User: The target is a ladderlectin-like protein from wrasses (Labridae). How does the starting minibinder sit on it?

Target: MTFSMHEGDTAMFAAAEEKAPAQGRFFFCPGDWVRYKSSCFLYVNTNYSWDIAEDHCAYLGAALASAHDMFDYSFLQSLALEAGGSTAWVGGFYFERWRWVDHSRFVEFNWDSYNPLYDNKCMYLQSTVGWANGSCDTKRPYICMRRTDTC

Starting binder: DDDDAIAEFAAEIREIEEEYASGDDDAMDDDEFFKRLMRAAVRAALRLPPADRERVVNVVLDVFRRHGMNSSVVRRSFNNLVEWALAEERRR

The predicted pose of the binder on its target:
């Protein structure tokens, strides 16, 4: 299968020349991607294991999403709910400690359920409650995040 | 009263937008801009009856729309944060 570059990647760079409205700068995310802060997010309603989901995000020039406070969580939750989903893989995984695949600082917050770590080393969002961890082999939808400075 | 809460919100929004637009080295980045706007909106909404919260969200949606954010996702995020904040108050 041939993958093509999103047309919006070029458009995001091209849009930077025009004077912003009095209230600041803006940019558009391509296609179905949704802007939040300085990044574009996509809910992918395809059930993959955590590692295959991360591979797909990487193919799209993105990574599984990270979150650092309740504002971030609420956005990701809302993105999933808008798409009709109930859970989503995110970029959290456990190796010696919880980490984000994008290497941002991991701060523990908003955990709803916490399963034994010997098998449950991947993190997912629940659209009505807090985070949970589960087997990385479980197939779930997922959320990709692409920063605008990497587009 | 309700009008005072909305006036405080509008003034706070203006101050946040002015700081964001300043371009100062200490100026607010996009992440902080979003968070401060949404925090202000949730705070204002908690002072109001549910019927008046629509006025608050519509003001902030206009701002976020100008910055390329999806209105329905932002509205849903606002509602979720309000519900979370109310739950936190109940546990106190």
């Amino acid at each position: 299968m041939t993958f093509s570059m999103h047309e919006g990647d070029t458009a995001m760079f091209a849009a930077a020349e025009e004077k912003a409205p009095a209230q600041g700068r803006f940019f558009f995310c391509p296609g179905d991607w949704v802007r939040y802060k300085s990044s574009c997010f996509l809910y992918v309603n395809t059930n993959y294991s955590w590692d295959i989901a991360e591979d797909h995000c990487a193919y799209l020039g993105a990574a599984l999403a990270s979150a650092h406070d309740m504002f971030d969580y609420s956005f990701l939750q809302s993105l999933a709910l808008e798409a009709g989903g109930s859970t989503a893989w995110v970029g959290g995984f456990y190796f010696e400690r919880w980490r984000w695949v994008d290497h941002s600082r991991f701060v523990e917050f908003n955990w709803d359920s916490y399963n034994p770590l010997y098998d449950n080393k991947c993190m997912y969002l629940q659209s009505t409650v807090g985070w949970a961890n589960g087997s990385c082999d479980t197939k779930r939808p997922y959320i990709c995040m692409r920063r605008t400075d990497t587009c | 009263d309700d009008d005072d809460a909305i006036a405080e919100f509008a003034a706070e929004i203006r101050e946040i937008e002015e700081e964001y637009a300043s371009g100062d080295d200490d100026a607010m980045d996009d992440d902080e801009f979003f968070k401060r706007l949404m925090r202000a909106a949730v705070r204002a909404a908690l002072r109001l009856p549910p019927a008046d919260r629509e006025r608050v969200v519509n003001v902030v949606l206009d701002v976020f729309r100008r910055h390329g954010m999806n209105s329905s996702v932002v509205r849903r995020s606002f509602n979720n944060l309000v519900e979370w904040a109310l739950a936190e108050e109940r546990r106190r």

Advisor: Binder helix 4 lies against a target helix, with Val73, Leu81 and Trp84 covering a hydrophobic patch that includes target Met70, Phe71 and Phe75. Binder helix 2 also reaches that Phe71, while its Asp30 and Asp31 form salt bridges with target Arg35 and Lys37. All structures and binding outcomes here are computed, not measured.

User: Do the binder replacements p.Phe34His and p.Lys35Asn hurt binding?

Advisor: No, they are predicted to help, and this mutant becomes the parent, the design that further replacements build on. In helix 2, His34 keeps the packing against target Tyr36 and Lys37. Asn35 gives up a salt bridge to target Asp69, but hydrogen-bonds to target Lys37 where two positive charges previously met. Relieving that repulsion may help, though the pose shifts and neither replacement is isolated.

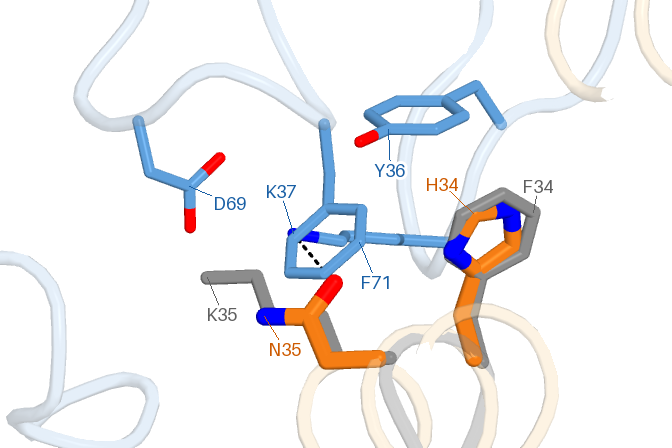
Binder p.Lys35Asn and p.Phe34His near target Tyr36, Lys37, Asp69 and Phe71, with old side chains gray, new ones orange and target residues blue. Each close-up shows one of several predicted models, with close polar atoms joined by dashes; the text counts only contacts that most of the models share.

User: With p.Asn35Ser, p.Glu54Asp and p.Ser72Ala, is binding stronger or weaker?

Advisor: Weaker, by prediction, so the parent stays. The smaller Ser35 still bonds to target Lys37 but loses target Phe71, and Ala72 lacks the hydroxyl that bonded to target Glu82. Binder position 54 has no lasting contact either way. The losses apparently outweigh new polar contacts elsewhere.

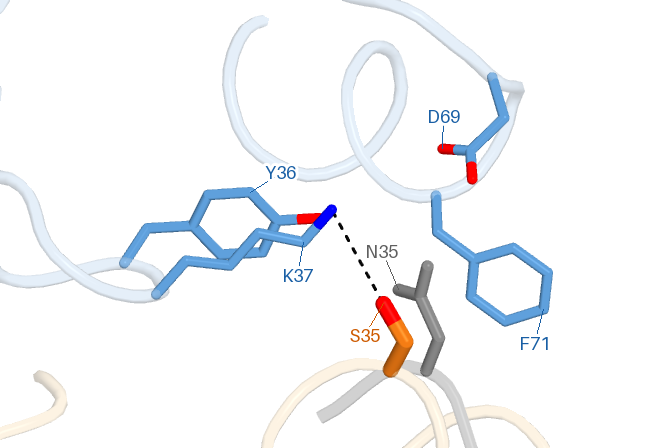
Binder p.Asn35Ser near target Lys37, Asp69 and Phe71.

User: What happens to binding with p.Ser72Asn?

Advisor: It is predicted to stay level, and the parent is kept. This helix 4 residue now only grazes target Glu82, so serine's hydrogen bond seems dispensable.

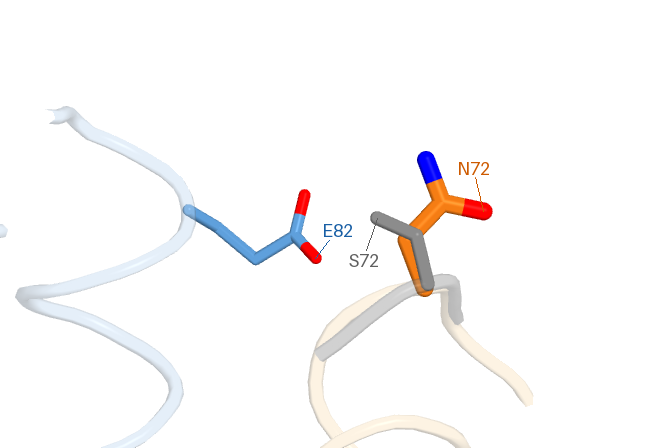
Binder p.Ser72Asn beside target Glu82.

User: Do p.Val73Thr, p.Arg76Leu and p.Leu81Tyr hurt binding?

Advisor: Yes, predicted binding falls sharply, and the mutant is dropped. In the parent's helix 4, Val73 rests against target Phe75, Arg76 pairs with target Glu82, and Leu81 covers target Met70 and Phe71. The mutant cannot be placed reliably, so its contacts offer no explanation.

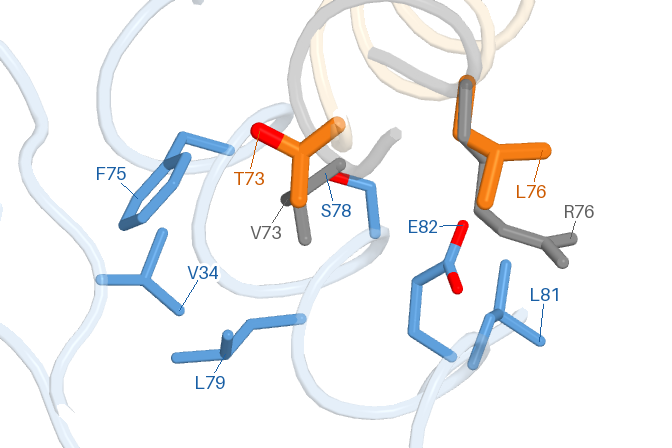
Binder p.Val73Thr and p.Arg76Leu near target Phe75, Ser78 and Glu82.

User: Stronger or weaker with p.Asp25His?

Advisor: Neither; the prediction is about equal, and the parent stands. This loop aspartate only brushes target Lys19, and histidine finds no stable partner.

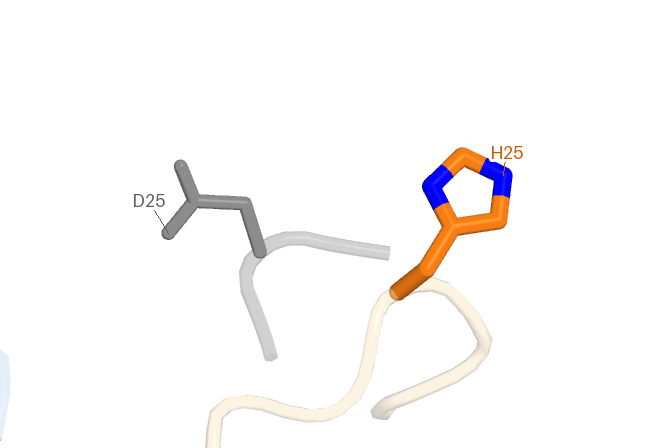
Binder p.Asp25His, with no target residue near enough to draw.

User: What happens when the binder carries p.Leu81Tyr alone?

Advisor: Modelled binding deteriorates greatly, so leucine stays. It fits against target Met70, Phe71 and Ser74, whereas tyrosine yields no trustworthy pose, perhaps because its rigid ring is too bulky. This replacement could by itself account for the earlier triple mutant's result.

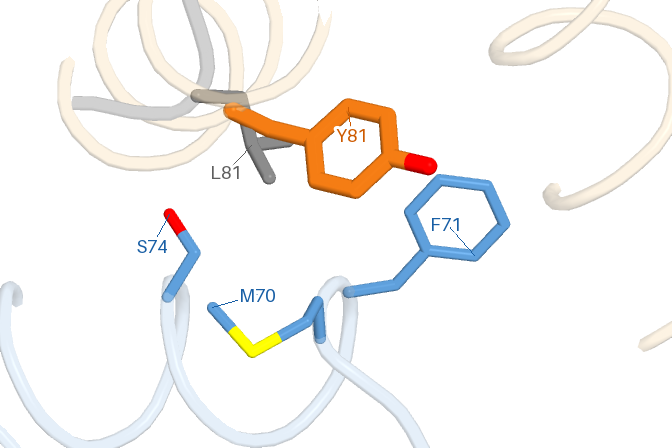
Binder p.Leu81Tyr near target Met70, Phe71 and Ser74.

User: Do p.Asp29Glu and p.Asp30Lys hurt binding?

Advisor: Yes, severely in the prediction, and neither is kept. Loop position 29 makes no lasting contact before or after. Reversing the charge at binder position 30 removes the salt bridge to target Arg35, and the lysine meets target Tyr118 in a shifted pose. Repulsion from this basic patch is a plausible cause.

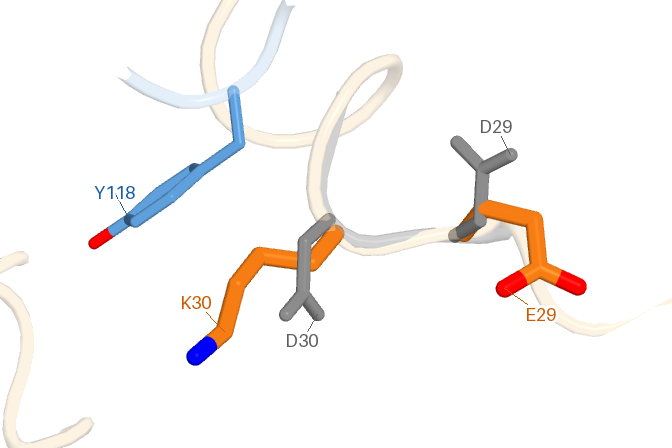
Binder p.Asp30Lys and p.Asp29Glu with target Tyr118.

User: Which word fits p.Tyr20Lys with p.Met69Phe, stronger or weaker?

Advisor: Weaker, as modelled, so the parent remains. In helix 1, Lys20 loses tyrosine's packing and backbone hydrogen bond to target Arg25. The loop's Phe69 adds target Tyr36 to its Arg35 contact, but binder Val73 loses some packing. Either replacement could be responsible.

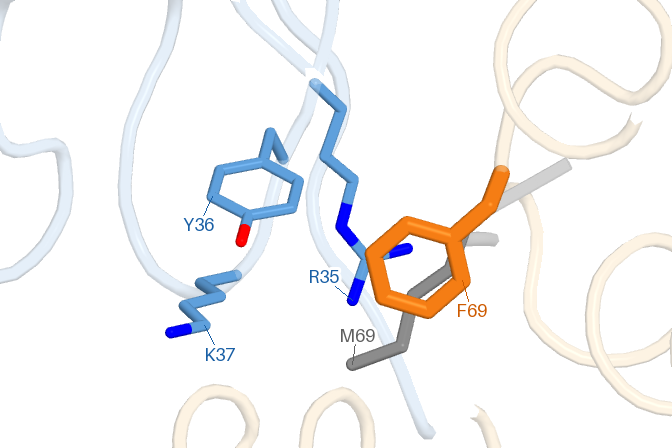
Binder p.Met69Phe near target Arg35, Tyr36 and Lys37.

User: What happens with p.Asp30Ile and p.Met38Leu?

Advisor: Binding is expected to deteriorate greatly, and both are discarded. Binder Leu38 touches target Phe71 as methionine does. Ile30 still lies against target Lys37 and Ser38 but cannot form the salt bridge to Arg35, again suggesting that an acid suits this position.

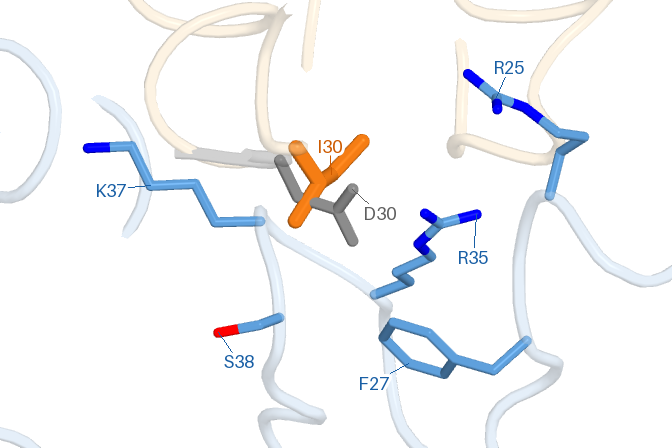
Binder p.Asp30Ile near target Arg35, Lys37 and Ser38.

User: Does p.Arg76Gln hurt binding?

Advisor: No, predicted binding is essentially unchanged, and the parent stays. Glutamine keeps contact with target Ser78 but loses target Leu81 and the Glu82 salt bridge. That bridge may be worth little, as is common when water competes for the charges.

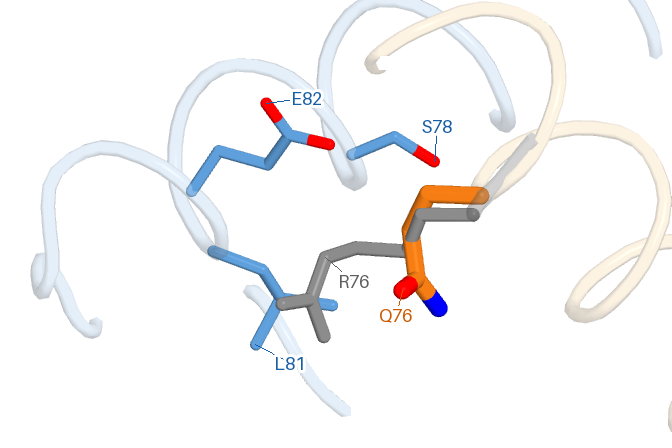
Binder p.Arg76Gln near target Ser78, Leu81 and Glu82.

User: Is binding stronger or weaker with p.Met69Glu?

Advisor: Stronger, by prediction, and this mutant becomes the parent. Glutamate retains methionine's packing against target Arg35 and adds a hydrogen bond to the backbone of target Lys37. That bond, with a negative charge among basic neighbors, probably anchors the binder loop, although binder Val73 loses some packing.

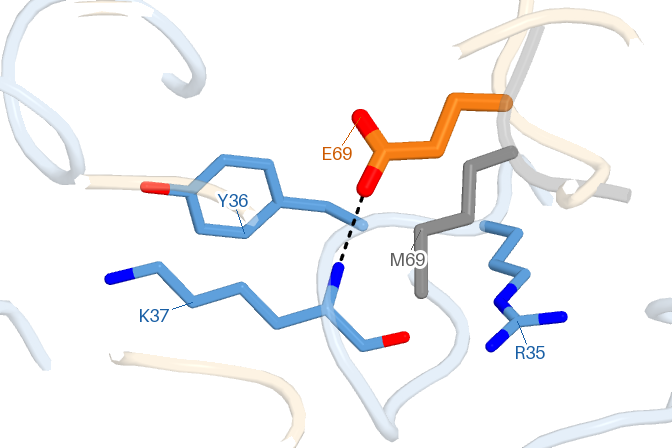
Binder p.Met69Glu near target Arg35, Tyr36 and Lys37.

User: What do p.Ala21Val, p.Arg76Lys and p.Leu81Glu do to binding?

Advisor: It drops steeply in the prediction, with no dependable pose, so none is kept. Binder Ala21 only skims target Arg25, and Lys76 preserves the charge facing target Glu82. The likeliest culprit is Glu81, which would put a charge against hydrophobic target Met70 and Phe71.

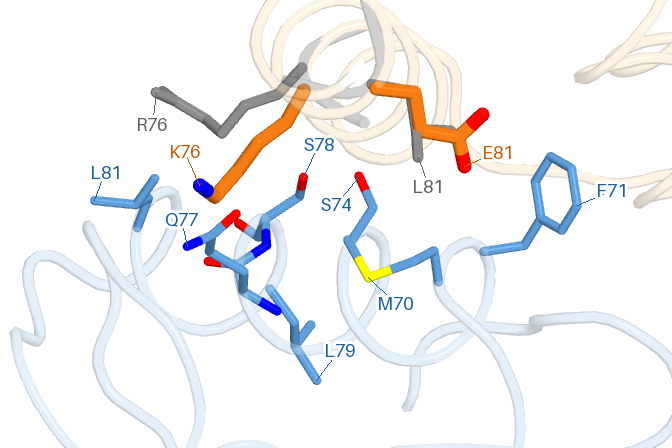
Binder p.Leu81Glu and p.Arg76Lys, overlaid on the parent's pose, near target Met70, Phe71 and Ser78.

User: Do p.Arg39His and p.Ser77Asp hurt binding?

Advisor: Yes, the predicted loss is large, and the parent stands. Binder Arg39 leans on target Phe71, while Ser77 hydrogen-bonds to target Ser74 and Ser78. The mutant has no reliable placement, but a larger, charged aspartate may fit poorly where the helices meet so closely.

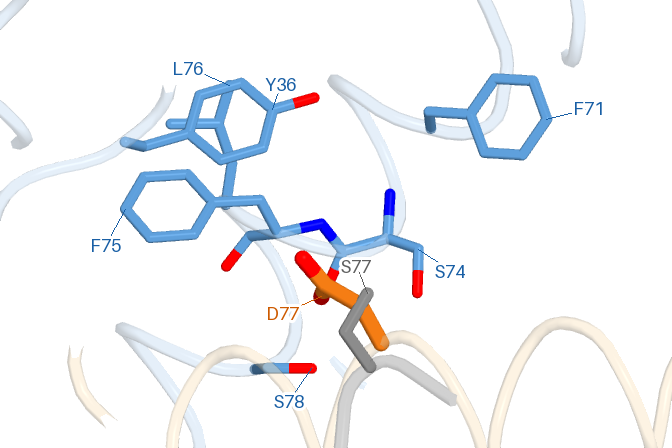
Binder p.Ser77Asp, overlaid on the parent's pose, near target Ser74, Phe75 and Ser78.

User: Stronger or weaker with p.Gly23Lys, p.Asn70Gln and p.Leu81Pro?

Advisor: Far weaker, as computed, with no convincing pose, so the mutant is dropped. The binder's loop residues Gly23 and Asn70 make little or no target contact. Proline probably matters most, since it removes leucine's reach toward target Met70 and Phe71 and tends to break helices.

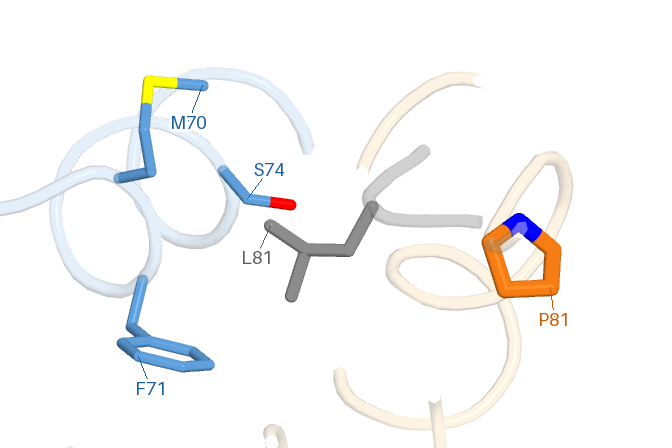
Binder p.Leu81Pro, overlaid on the parent's pose, near target Met70, Phe71 and Ser74.

User: What happens with p.Arg39Lys, p.Glu69Val and p.Arg76Leu?

Advisor: Predicted binding deteriorates greatly, and the parent remains. Lys39 still touches target Phe71, but Val69 loses the bond to the target's Lys37 backbone, and Leu76 loses target Leu81 and Glu82. Since glutamine is tolerated at binder position 76, losing Glu69 is the stronger suspect.

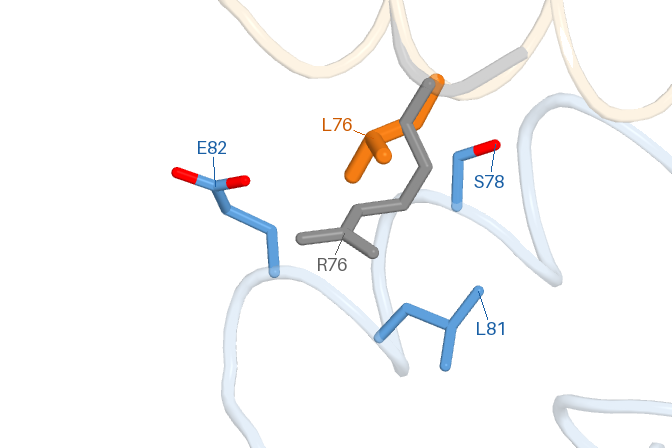
Binder p.Arg76Leu near target Ser78, Leu81 and Glu82.

User: Do p.Ala21Val, p.Gly68Ala and p.Arg76Leu hurt binding?

Advisor: No, modelled binding is essentially unchanged, and the parent is retained. Val21 loses a faint contact with target Arg25, and Ala68, like glycine, only grazes target Arg35. Leu76 lies against target Ser78 and Glu82 without a salt bridge, suggesting that it alone does not explain the previous mutant's loss.

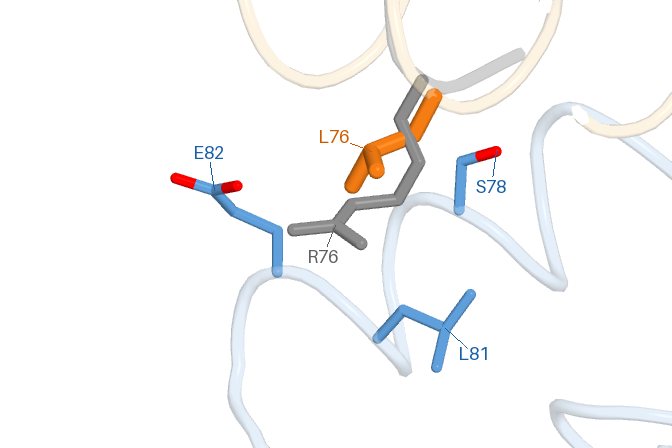
Binder p.Arg76Leu beside target Ser78, Leu81 and Glu82.

User: Is binding stronger or weaker with p.Tyr20Ala, p.Ala21Ile and p.Ser77Ala?

Advisor: Weaker, by prediction, so none carries forward. Ala20 keeps its backbone bond to target Arg25 but loses the ring's packing, and Ile21 finds no partner. Ala77 lacks the hydroxyl that bonds to target Ser74, and binder positions 77 and 80 lose their bonds to target Ser78. Either region could explain the decline, which comes despite new contacts elsewhere.

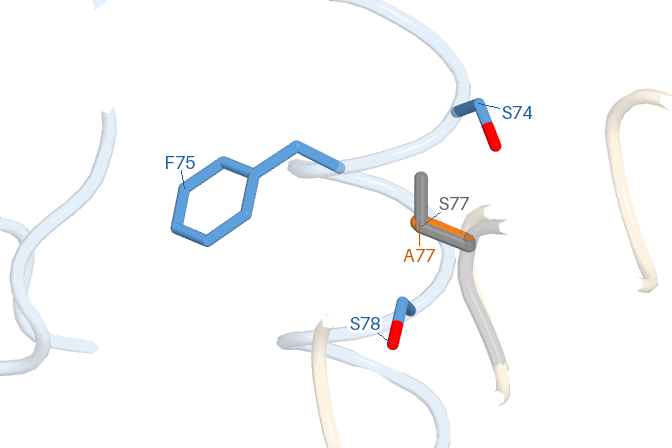
Binder p.Ser77Ala near target Ser74, Phe75 and Ser78.

User: What happens with p.Asn70Asp, p.Ser72Arg and p.Val73Ile?

Advisor: Binding is predicted to improve, making this mutant the parent. Asp70 and Arg72 hardly touch the target, like their predecessors. Ile73 keeps target Phe75 and Glu82, loses Ser78 and gains Val34 and Leu79, while binder Glu69 now meets target Tyr36. Fuller hydrophobic packing by isoleucine is a reasonable explanation, though it is not tested alone.

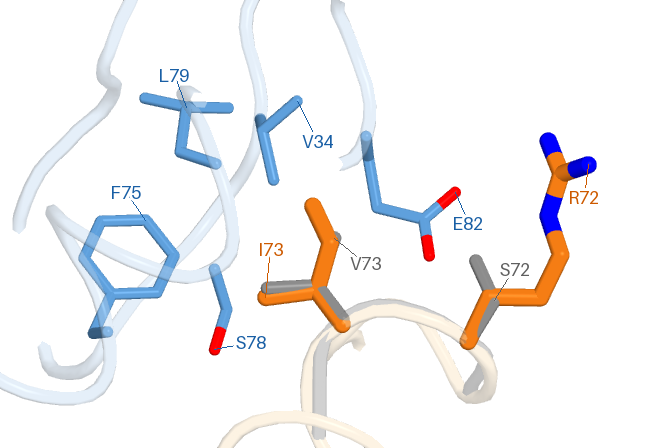
Binder p.Val73Ile and p.Ser72Arg near target Val34, Phe75, Leu79 and Glu82.

User: Which design is best overall?

Advisor: That newest parent, which is predicted to bind far better than the start, with a confidently modelled interface. It carries p.Phe34His, p.Lys35Asn, p.Met69Glu, p.Asn70Asp, p.Ser72Arg and p.Val73Ile.

Final binder: DDDDAIAEFAAEIREIEEEYASGDDDAMDDDEFHNRLMRAAVRAALRLPPADRERVVNVVLDVFRRHGEDSRIVRRSFNNLVEWALAEERRR

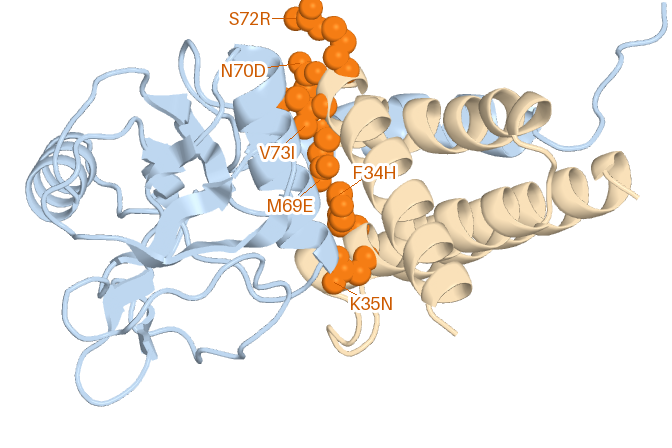
The final complex, with the target pale blue, the binder pale orange and side chains that differ from the start as orange spheres.

User: What does this target want from a binder?

Advisor: The predictions favor a snug helix 4: leucine at binder position 81 against target Met70 and Phe71, probably isoleucine at 73 against target Val34, Phe75 and Leu79, and probably a small hydrogen-bonding serine at 77 facing target Ser74.

Around target Arg35 and Lys37, they favor acidic or neutral polar partners. Binder Glu69 has the clearest support. The case for Asn35 and Asp30 rests on combined replacements, and Asp30's salt bridge is absent from the final model. Binder positions 25, 72 and 76 appear tolerant.

The predictions argue against tyrosine at binder position 81 and, less directly, against glutamate or proline there, aspartate at 77, lysine at 35, and giving up the acids at 30 and 69.